# Minibinder variants against a Noviherbaspirillum DUF4142 protein

The target is a DUF4142 domain-containing protein from Noviherbaspirillum.

Target sequence: MRDLAEANLAEIETGKLALEKSQNDQVKTFAQKMIDDHTQSQKELEQLAQQKGVTLPTETDMKHKAAAKALSALEGDKFDKMYMNQVGVRDHKNTHQLLSKAQKNAKDPDLKTMAAKTAPIVDNHLTMAQDQTGKKSSSSGSSSAKGSSASGSGRASSDK

Starting binder: QPLSEDEKFDLMFGYILYLERFAMEFIEYHRRRGSRKTYAEQERELDRMVAAKMREFWRWLDSQ

Predicted structure:
């Protein structure tokens, strides 16, 4: 439960950072979805923890805080690329693994049910992030949903 | 030779991974020594160190 809470809180915090720093509409749309979905997931986790008498952290761990501090030093397209690759792709892969372990190994059926409910949400987030970064991390000619037609200074549209 | 923008991105990505590992080692260092610092005190110290490392790295990267 603690690791999932720390993951949710990290996504919410870095999502807020992205809304403040990014000028890319696709990144901002993704960040808002991370805030909304992970806030809802954290509320559900907190309700379960209260029912089980488990204390959860109210802040993410120091590893994620260090990464967020480093991200906050970036600007423009560098911020956007780093946010989407680190927070969007890598961190969601890690959370997918946590949820898989909870589904297999948790003795509490309520925790298994919550992990099974949360896993598709995390998989959708990962797919969204992979689609958006495909042109940045792949050879040219990728058919990623990220805007392939750039127009003018630093603006990018969702799926254009 | 000046670094390309792609090379700069790769270095930044790697440096953030380094900072995450640094943070984990910082926490383990305090755990092994039995530090009496509160979690909040450890967090503030880590935050200062990360900010300093980012400033130094950023200045170096900009000179490339």
């Amino acid at each position: 439960m603690r690791d999932l809470a720390e993951a949710n809180l990290a996504e919410i915090e870095t999502g807020k950072l992205a809304l403040e720093k990014s000028q890319n509409d696709q990144v901002k749309t993704f960040a808002q979805k991370m805030i909304d979905d992970h806030t809802q997931s954290q509320k559900e986790l907190e309700q379960l923890a209260q029912q089980k008498g488990v204390t959860l952290p109210t802040e993410t761990d120091m590893k994620h805080k260090a990464a967020a501090k480093a991200l906050s030093a970036l600007e423009g397209d560098k911020f956007d690329k780093m946010y989407m690759n680190q927070v969007g792709v890598r961190d969601h892969k890690n959370t997918h693994q946590l949820l898989s372990k909870a589904q297999k190994n948790a003795k509490d059926p309520d925790l298994k049910t919550m992990a099974a409910k949360t896993a598709p949400i995390v998989d959708n987030h990962l797919t969204m992030a992979q689609d958006q970064t495909g042109k940045k991390s792949s050879s040219s000619g990728s058919s990623s949903a990220k805007g392939s037609s750039a127009s003018g200074s630093g603006r990018a549209s969702s799926d254009k | 030779q000046p670094l390309s923008e792609d090379e700069k991105f790769d270095l930044m990505f790697g440096y953030i991974l380094y900072l995450e590992r640094f943070a984990m080692e910082f926490i383990e260092y305090h755990r092994r020594r039995g530090s009496r610092k509160t979690y909040a005190e450890q967090e503030r110290e880590l935050d200062r160190m990360v900010a300093a490392k980012m400033r130094e790295f950023w200045r170096w990267l900009d000179s490339q």

All structures and binding effects described here are computed predictions, not laboratory measurements.

## D6S+L46Y

The mutant D6S+L46Y scores far below the starting design. Binder Asp6, in helix 1, has no consistent contact with the target, while Leu46, in helix 2, rests against target Met62. The mutant cannot be placed reliably on the target. A bulky tyrosine may fit poorly where leucine meets methionine, though the two swaps are not separated.

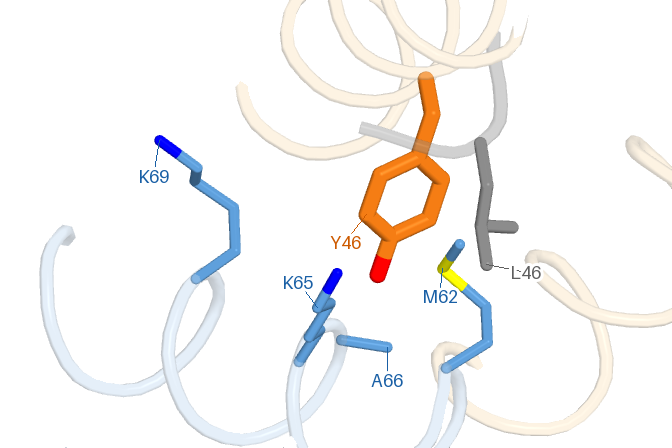
L46Y beside target Met62, Lys65, Ala66 and Lys69, with the old side chain in gray, the new one in orange and target residues in blue. Each close-up shows one of several predicted models, with close polar atoms joined by dashes; the description keeps to bonds found in a majority of the models.

## F9W

With F9W, predicted affinity decreases relative to the start. Phe9, in binder helix 1, lies against target Lys81, Met82 and Asn85. The modelled complex is too uncertain to assign contacts to tryptophan, but its larger ring system may be hard to accommodate there.

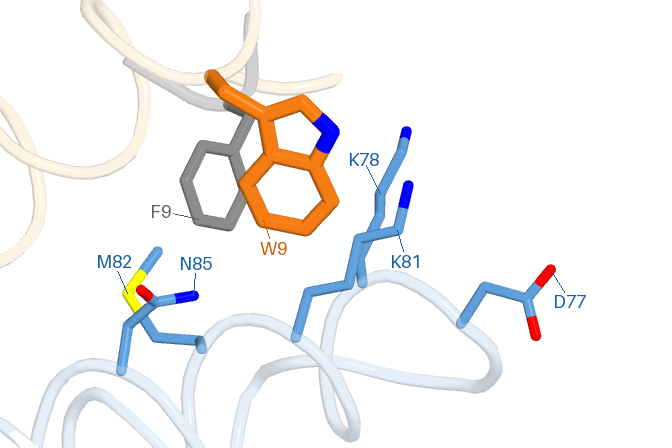
F9W with nearby target residues, including Lys81, Met82 and Asn85.

## I16T

I16T underperforms the start in silico. Ile16, midway along binder helix 1, covers a nonpolar patch formed by target Ala67, Ala70 and Met82. No dependable binding geometry emerges for the mutant. Threonine keeps the branched shape but is smaller and carries a hydroxyl, which probably suits this patch less well.

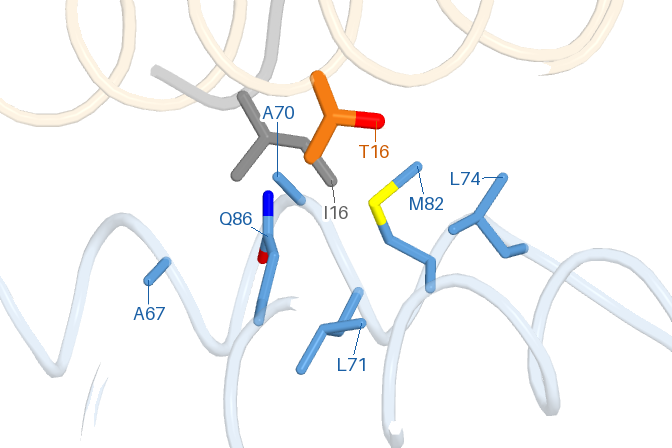
I16T among target residues including Ala67, Ala70 and Met82.

## D6S+Y39N

The pair D6S+Y39N scores below the start, which remains the working design. Of the two original binder residues, only Tyr39 in helix 2 has a steady partner, target Met62. The mutant's placement is uncertain. A short, polar asparagine would plausibly cover less of the methionine than a ring does, although D6S may also contribute.

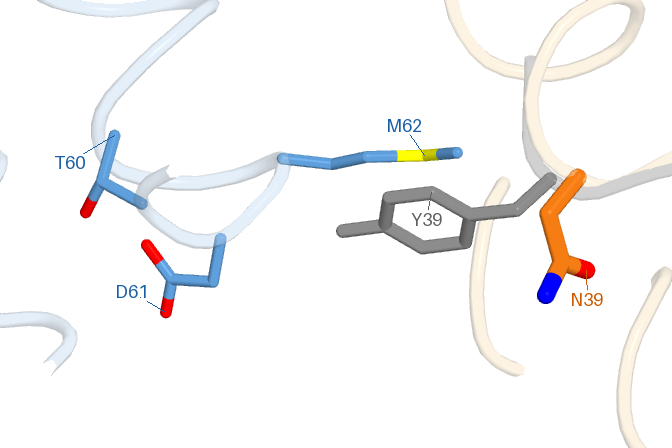
Y39N near target Thr60, Asp61 and Met62, with the mutant laid onto the earlier design's pose.

## W58L

W58L scores far above the start and becomes the working design. Trp58, near the end of binder helix 2, contacts target Leu74 and Lys78; leucine instead sits against target Ala73 and Leu74. Binder Met12 also loses its contact with target Leu74. The likely explanation is fit: a compact aliphatic side chain may settle more easily than a broad indole where the target helix gives way to a loop.

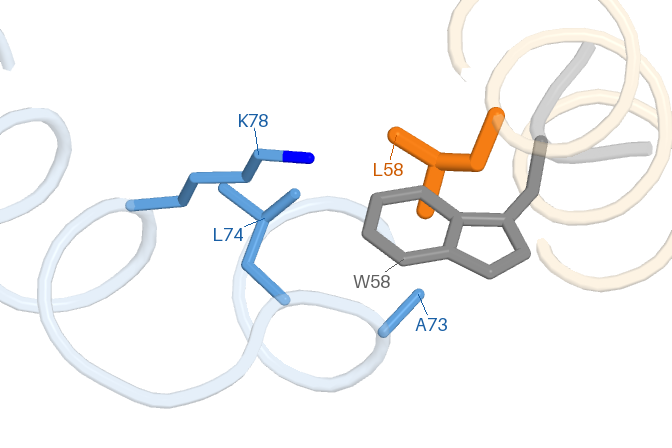
W58L beside target Ala73, Leu74 and Lys78.

## M12D+D47Y

Adding M12D+D47Y to the working design decreases predicted affinity. Binder Met12 leans on target Lys78 and Met82, whereas aspartate only grazes target Leu74 and Met82. In helix 2, tyrosine keeps the contact that Asp47 makes with target Lys69 and also reaches Lys65. A charge beside nonpolar residues at position 12 could explain the decline, as could the loss of an acid near the lysines.

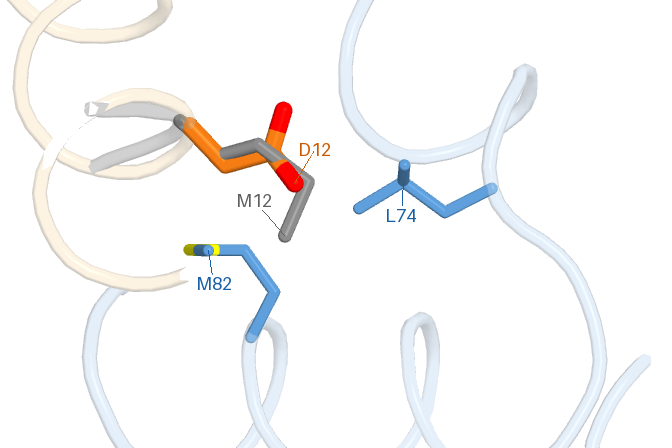
M12D near target Leu74 and Met82, with the old binder laid onto the new pose.

## F13Q

F13Q scores about level with the working design and is not kept. Phe13, in binder helix 1, touches target Met82, Asn85, Gln86 and Arg90, and its backbone hydrogen-bonds to Gln86. Glutamine retains only the Met82 contact. The contacts do not explain why this loss costs so little.

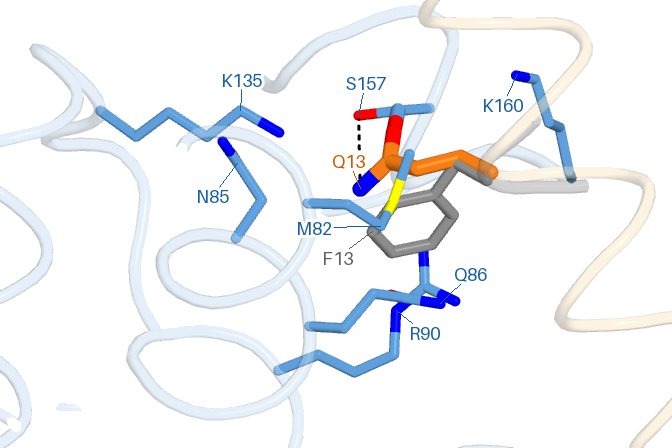
F13Q with target residues including Met82, Asn85, Gln86 and Arg90.

## L17F+L58P

Predicted affinity decreases sharply with L17F+L58P. Binder Leu17 lies along target Arg90, which phenylalanine only brushes. Pro58 gives up the leucine's contacts with target Ala73 and Leu74, and binder Met12 shifts from target Lys78 to Leu74. Proline lacks the backbone NH used in helical hydrogen bonding, so it may also disturb the end of helix 2, but both swaps weaken contacts.

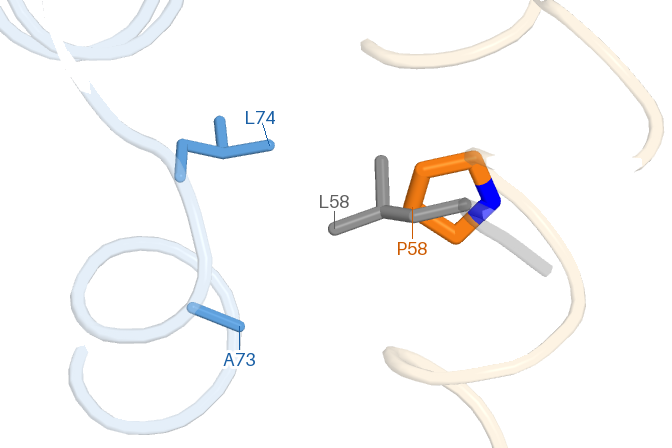
L58P next to target Ala73 and Leu74.

## M24E

M24E leaves predicted affinity essentially unchanged, so the working design keeps Met24. Both side chains reach from binder helix 1 to target Lys63, and glutamate adds a salt bridge to it. The attraction may be offset by the cost of drawing both charges away from water.

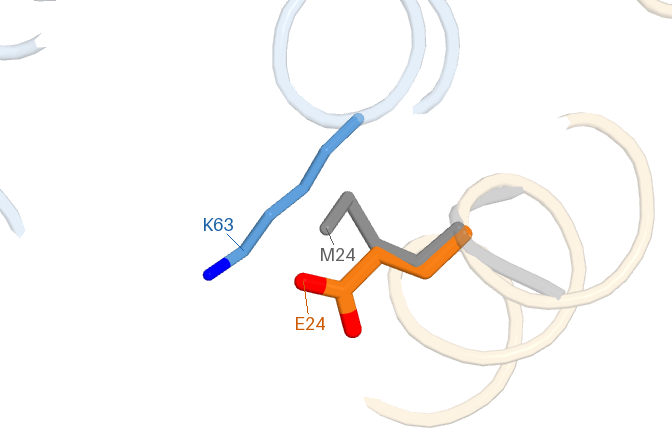
M24E beside target Lys63, with the old binder laid onto the new pose.

## F13T+I16Y+E20D+V50F

The mutant F13T+I16Y+E20D+V50F underperforms the working design in silico by a wide margin. Binder Thr13 only skims target Met82 and Gln86 and lacks the backbone hydrogen bond. Tyr16 trades target Ala67 for Leu71 while keeping Ala70, Met82 and Gln86. Asp20 forms salt bridges with target Lys63 and Arg90 but loses the longer glutamate's packing against Lys63 and Ala67. In helix 2, Phe50 meets target Ala66 and Ala70, where valine meets Ala66 and Lys69.

The new rings may crowd this alanine-rich surface, though no single swap can be blamed.

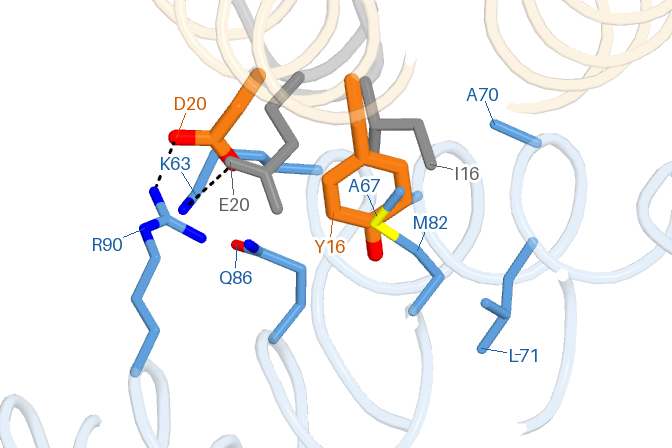
I16Y+E20D with target residues including Lys63, Ala67, Leu71 and Arg90.

## M12L+L17E

Predicted affinity increases with M12L+L17E, and both swaps join W58L in the working design. Binder Leu12 contacts target Leu74 and Met82, where methionine contacts Lys78 and Met82. Glu17 stays against target Arg90 and adds a salt bridge that leucine cannot make. Both changes look chemically well matched, nonpolar to nonpolar and acid to base, and either or both may supply the gain.

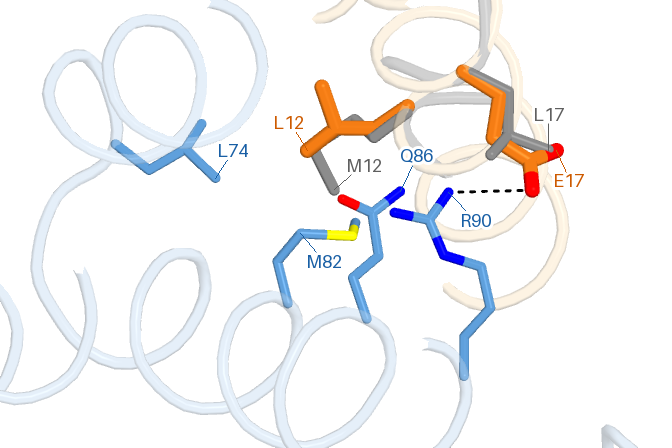
M12L+L17E near target Leu74, Met82, Gln86 and Arg90, with the old binder laid onto the new pose.

## E17H+L19V

E17H+L19V scores below the updated working design. Binder His17 loses the salt bridge and hardly reaches target Arg90. Nearby in helix 1, Val19 sits against target Ala66, whereas leucine lightly touches Ala66 and Ala70. Also lost are the backbone hydrogen bond from binder Phe13 to target Gln86 and the contact of binder Met54 with target Leu74. Replacing an acid with a mostly neutral histidine is a plausible cause, but L19V may share in it.

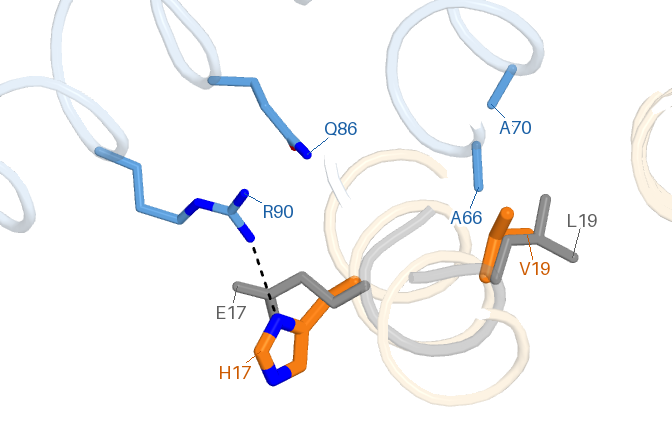
E17H+L19V with target Ala66, Ala70, Gln86 and Arg90.

## A23G+M24E+I27A+Q42L

The combination A23G+M24E+I27A+Q42L outperforms the working design in silico, and all four swaps are carried forward. Their own contacts hardly change. Binder position 23 still grazes target Met62, Lys63 and Ala66, and position 24 still rests on Lys63. Position 27 keeps its contact with target Met62, which position 42 in helix 2 only brushes.

The differences appear elsewhere. Binder Tyr39 gains contacts with target Glu59 and Lys65 and a hydrogen bond to the backbone of target Thr60. Binder Glu43 no longer touches target Met62 or sits near the like-charged Glu59. Smaller side chains at 23 and 27 may let this end of the binder reseat, but that is an inference about the group.

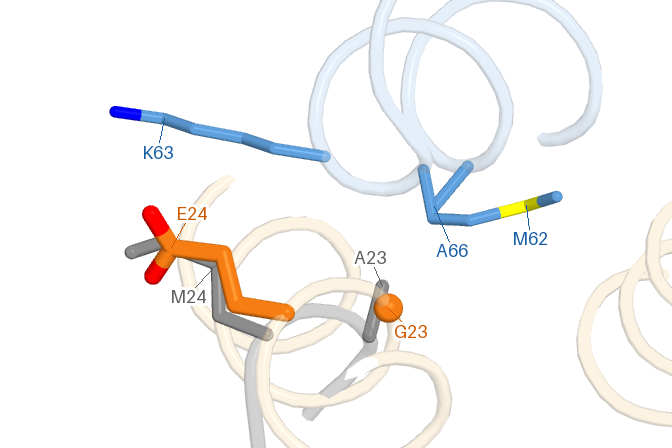
A23G+M24E beside target Met62, Lys63 and Ala66.

## I16L+E17D

With I16L+E17D, predicted affinity decreases. Binder Leu16 keeps the isoleucine's contacts with target Ala70, Met82 and Gln86 and adds Leu71, while Asp17 preserves the salt bridge to target Arg90. The visible loss is the backbone hydrogen bond from binder Phe13 to target Gln86. Different branching or a shorter acid may nudge helix 1 out of position, even though both swaps are conservative.

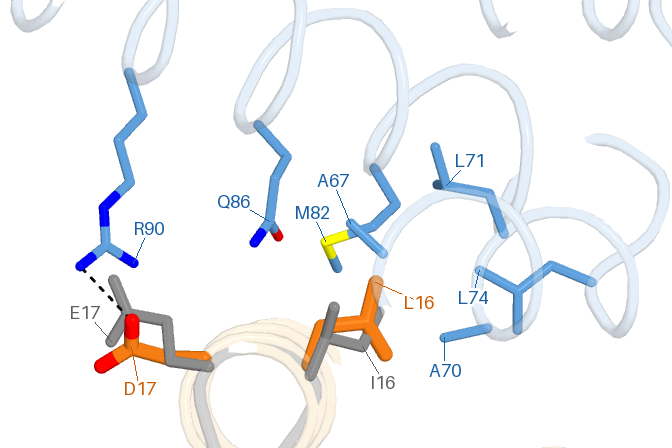
I16L+E17D among target residues including Ala70, Leu71, Gln86 and Arg90.

## L46K

L46K scores far below the working design. Leu46, in binder helix 2, nestles against target Met62 and Ala66, and the lysine mutant yields no trustworthy complex. A positive charge is probably unwelcome on a nonpolar patch flanked by target lysines. Together with the earlier mutant containing L46Y, this suggests a need for a hydrophobic side chain of moderate size.

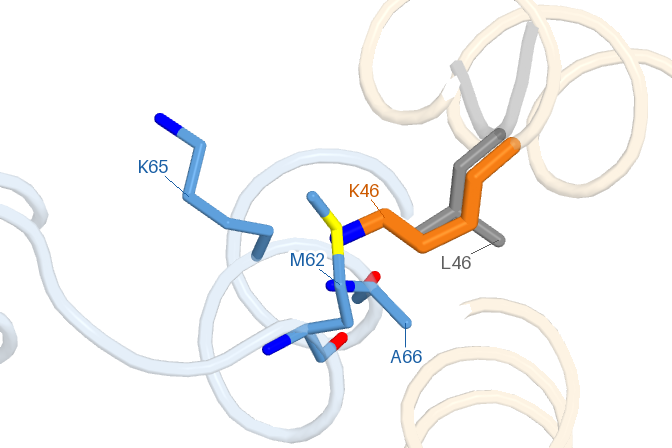
L46K near target Met62, Lys65 and Ala66, with the mutant laid onto the earlier design's pose.

## I16M+L19G+E20G+E24Y

Predicted affinity decreases steeply for I16M+L19G+E20G+E24Y. In the working design, binder Ile16 contacts target Ala70, Met82 and Gln86, and Leu19 skims target Ala66 and Ala70. Binder Glu20 lies against target Lys63 and Ala67 and pairs with Arg90, while Glu24 also meets Lys63. The mutant's contacts cannot be assigned with confidence. Adjacent glycines remove side chains and may loosen helix 1, though their effect is not separated from the other swaps.

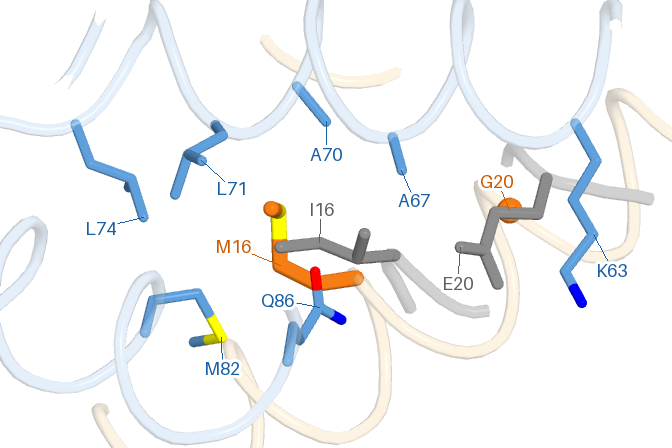
I16M+E20G with target residues including Lys63, Ala67, Ala70 and Met82.

## E17D+Y39L+D47A+M54R

In silico, E17D+Y39L+D47A+M54R greatly underperforms the working design. Before the swaps, binder Glu17 pairs with target Arg90, Tyr39 engages the target from Glu59 to Lys65, Asp47 meets target Lys69, and Met54 covers target Ala70, Ala73 and Leu74. How the mutant would sit is unclear. Leucine cannot make the tyrosine's hydrogen bond to target Thr60, and arginine brings charge to a nonpolar patch, so several penalties may add up.

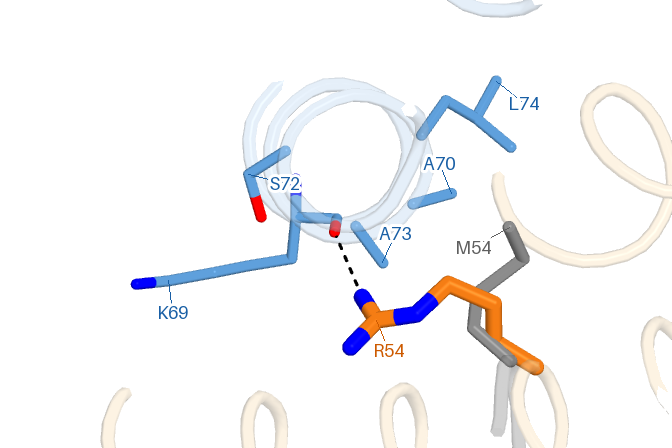
M54R beside target residues including Ala70, Ala73 and Leu74.

## E24Y

E24Y scores about the same as the working design, which keeps Glu24. The binder's glutamate rests on target Lys63, whereas tyrosine makes only glancing contact. Since M24E alone is also neutral, this position appears to tolerate quite different side chains.

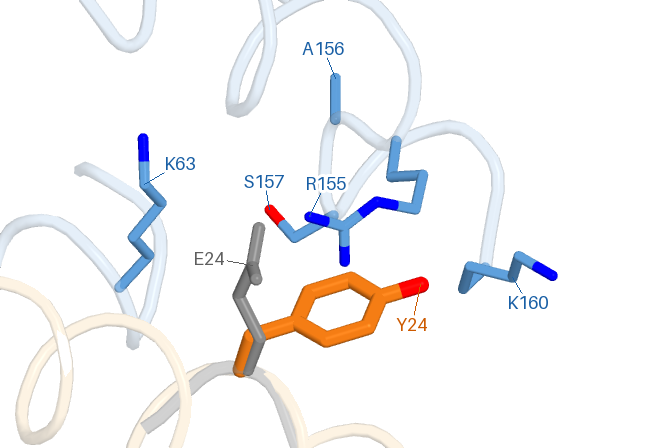
E24Y with target residues including Lys63, with the old binder laid onto the new pose.

## M12L+L17E+A23G+M24E+I27A+Q42L+W58L

The best design overall carries these seven swaps. It scores far above the start, and its interface is modelled with confidence.

Final binder: QPLSEDEKFDLLFGYIEYLERFGEEFAEYHRRRGSRKTYAELERELDRMVAAKMREFLRWLDSQ

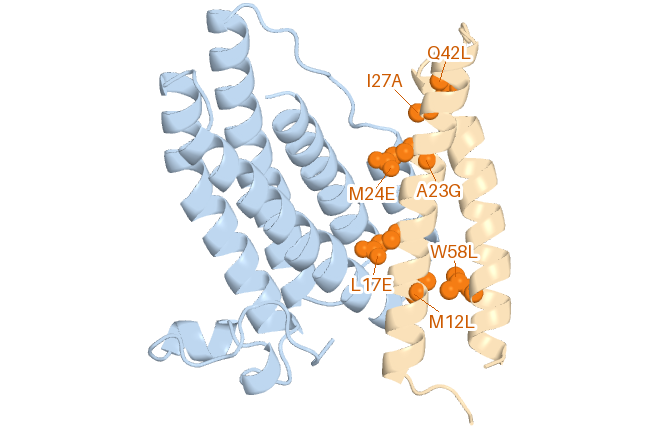
The whole final complex, with the target in pale blue, the binder in pale orange and side chains that differ from the start as orange spheres.

## What this target wants from a binder

The predictions favor moderately sized hydrophobic side chains over the target's Met62, Ala66, Ala70, Ala73, Leu74 and Met82. Binder Leu12, Ile16, Leu46, Val50, Met54 and Leu58 cover this surface, with Phe9 and Phe13 around target Met82 and Asn85. Single swaps give the clearest preferences: leucine over tryptophan at 58, leucine over lysine at 46, isoleucine over threonine at 16, and phenylalanine over tryptophan at 9.

Around that core, the favored design sets acids against the target's basic residues. Binder Glu17 and Glu20 pair with target Arg90, binder Glu43 with target Lys65, and binder Asp62 with target Lys78. Binder Tyr39 hydrogen-bonds to the backbone of target Thr60. Support for glutamate at 17 and 20, tyrosine at 39 and small residues at 23 and 27 comes only from combined swaps. Binder position 24 accepts methionine, glutamate or tyrosine, and position 13 tolerates glutamine.

The predictions argue against charged, polar or oversized side chains on the nonpolar patches. With less certainty, because these swaps come in groups, they also disfavor shortening the acids that face target Arg90, placing proline at binder position 58, and putting adjacent glycines in the middle of helix 1.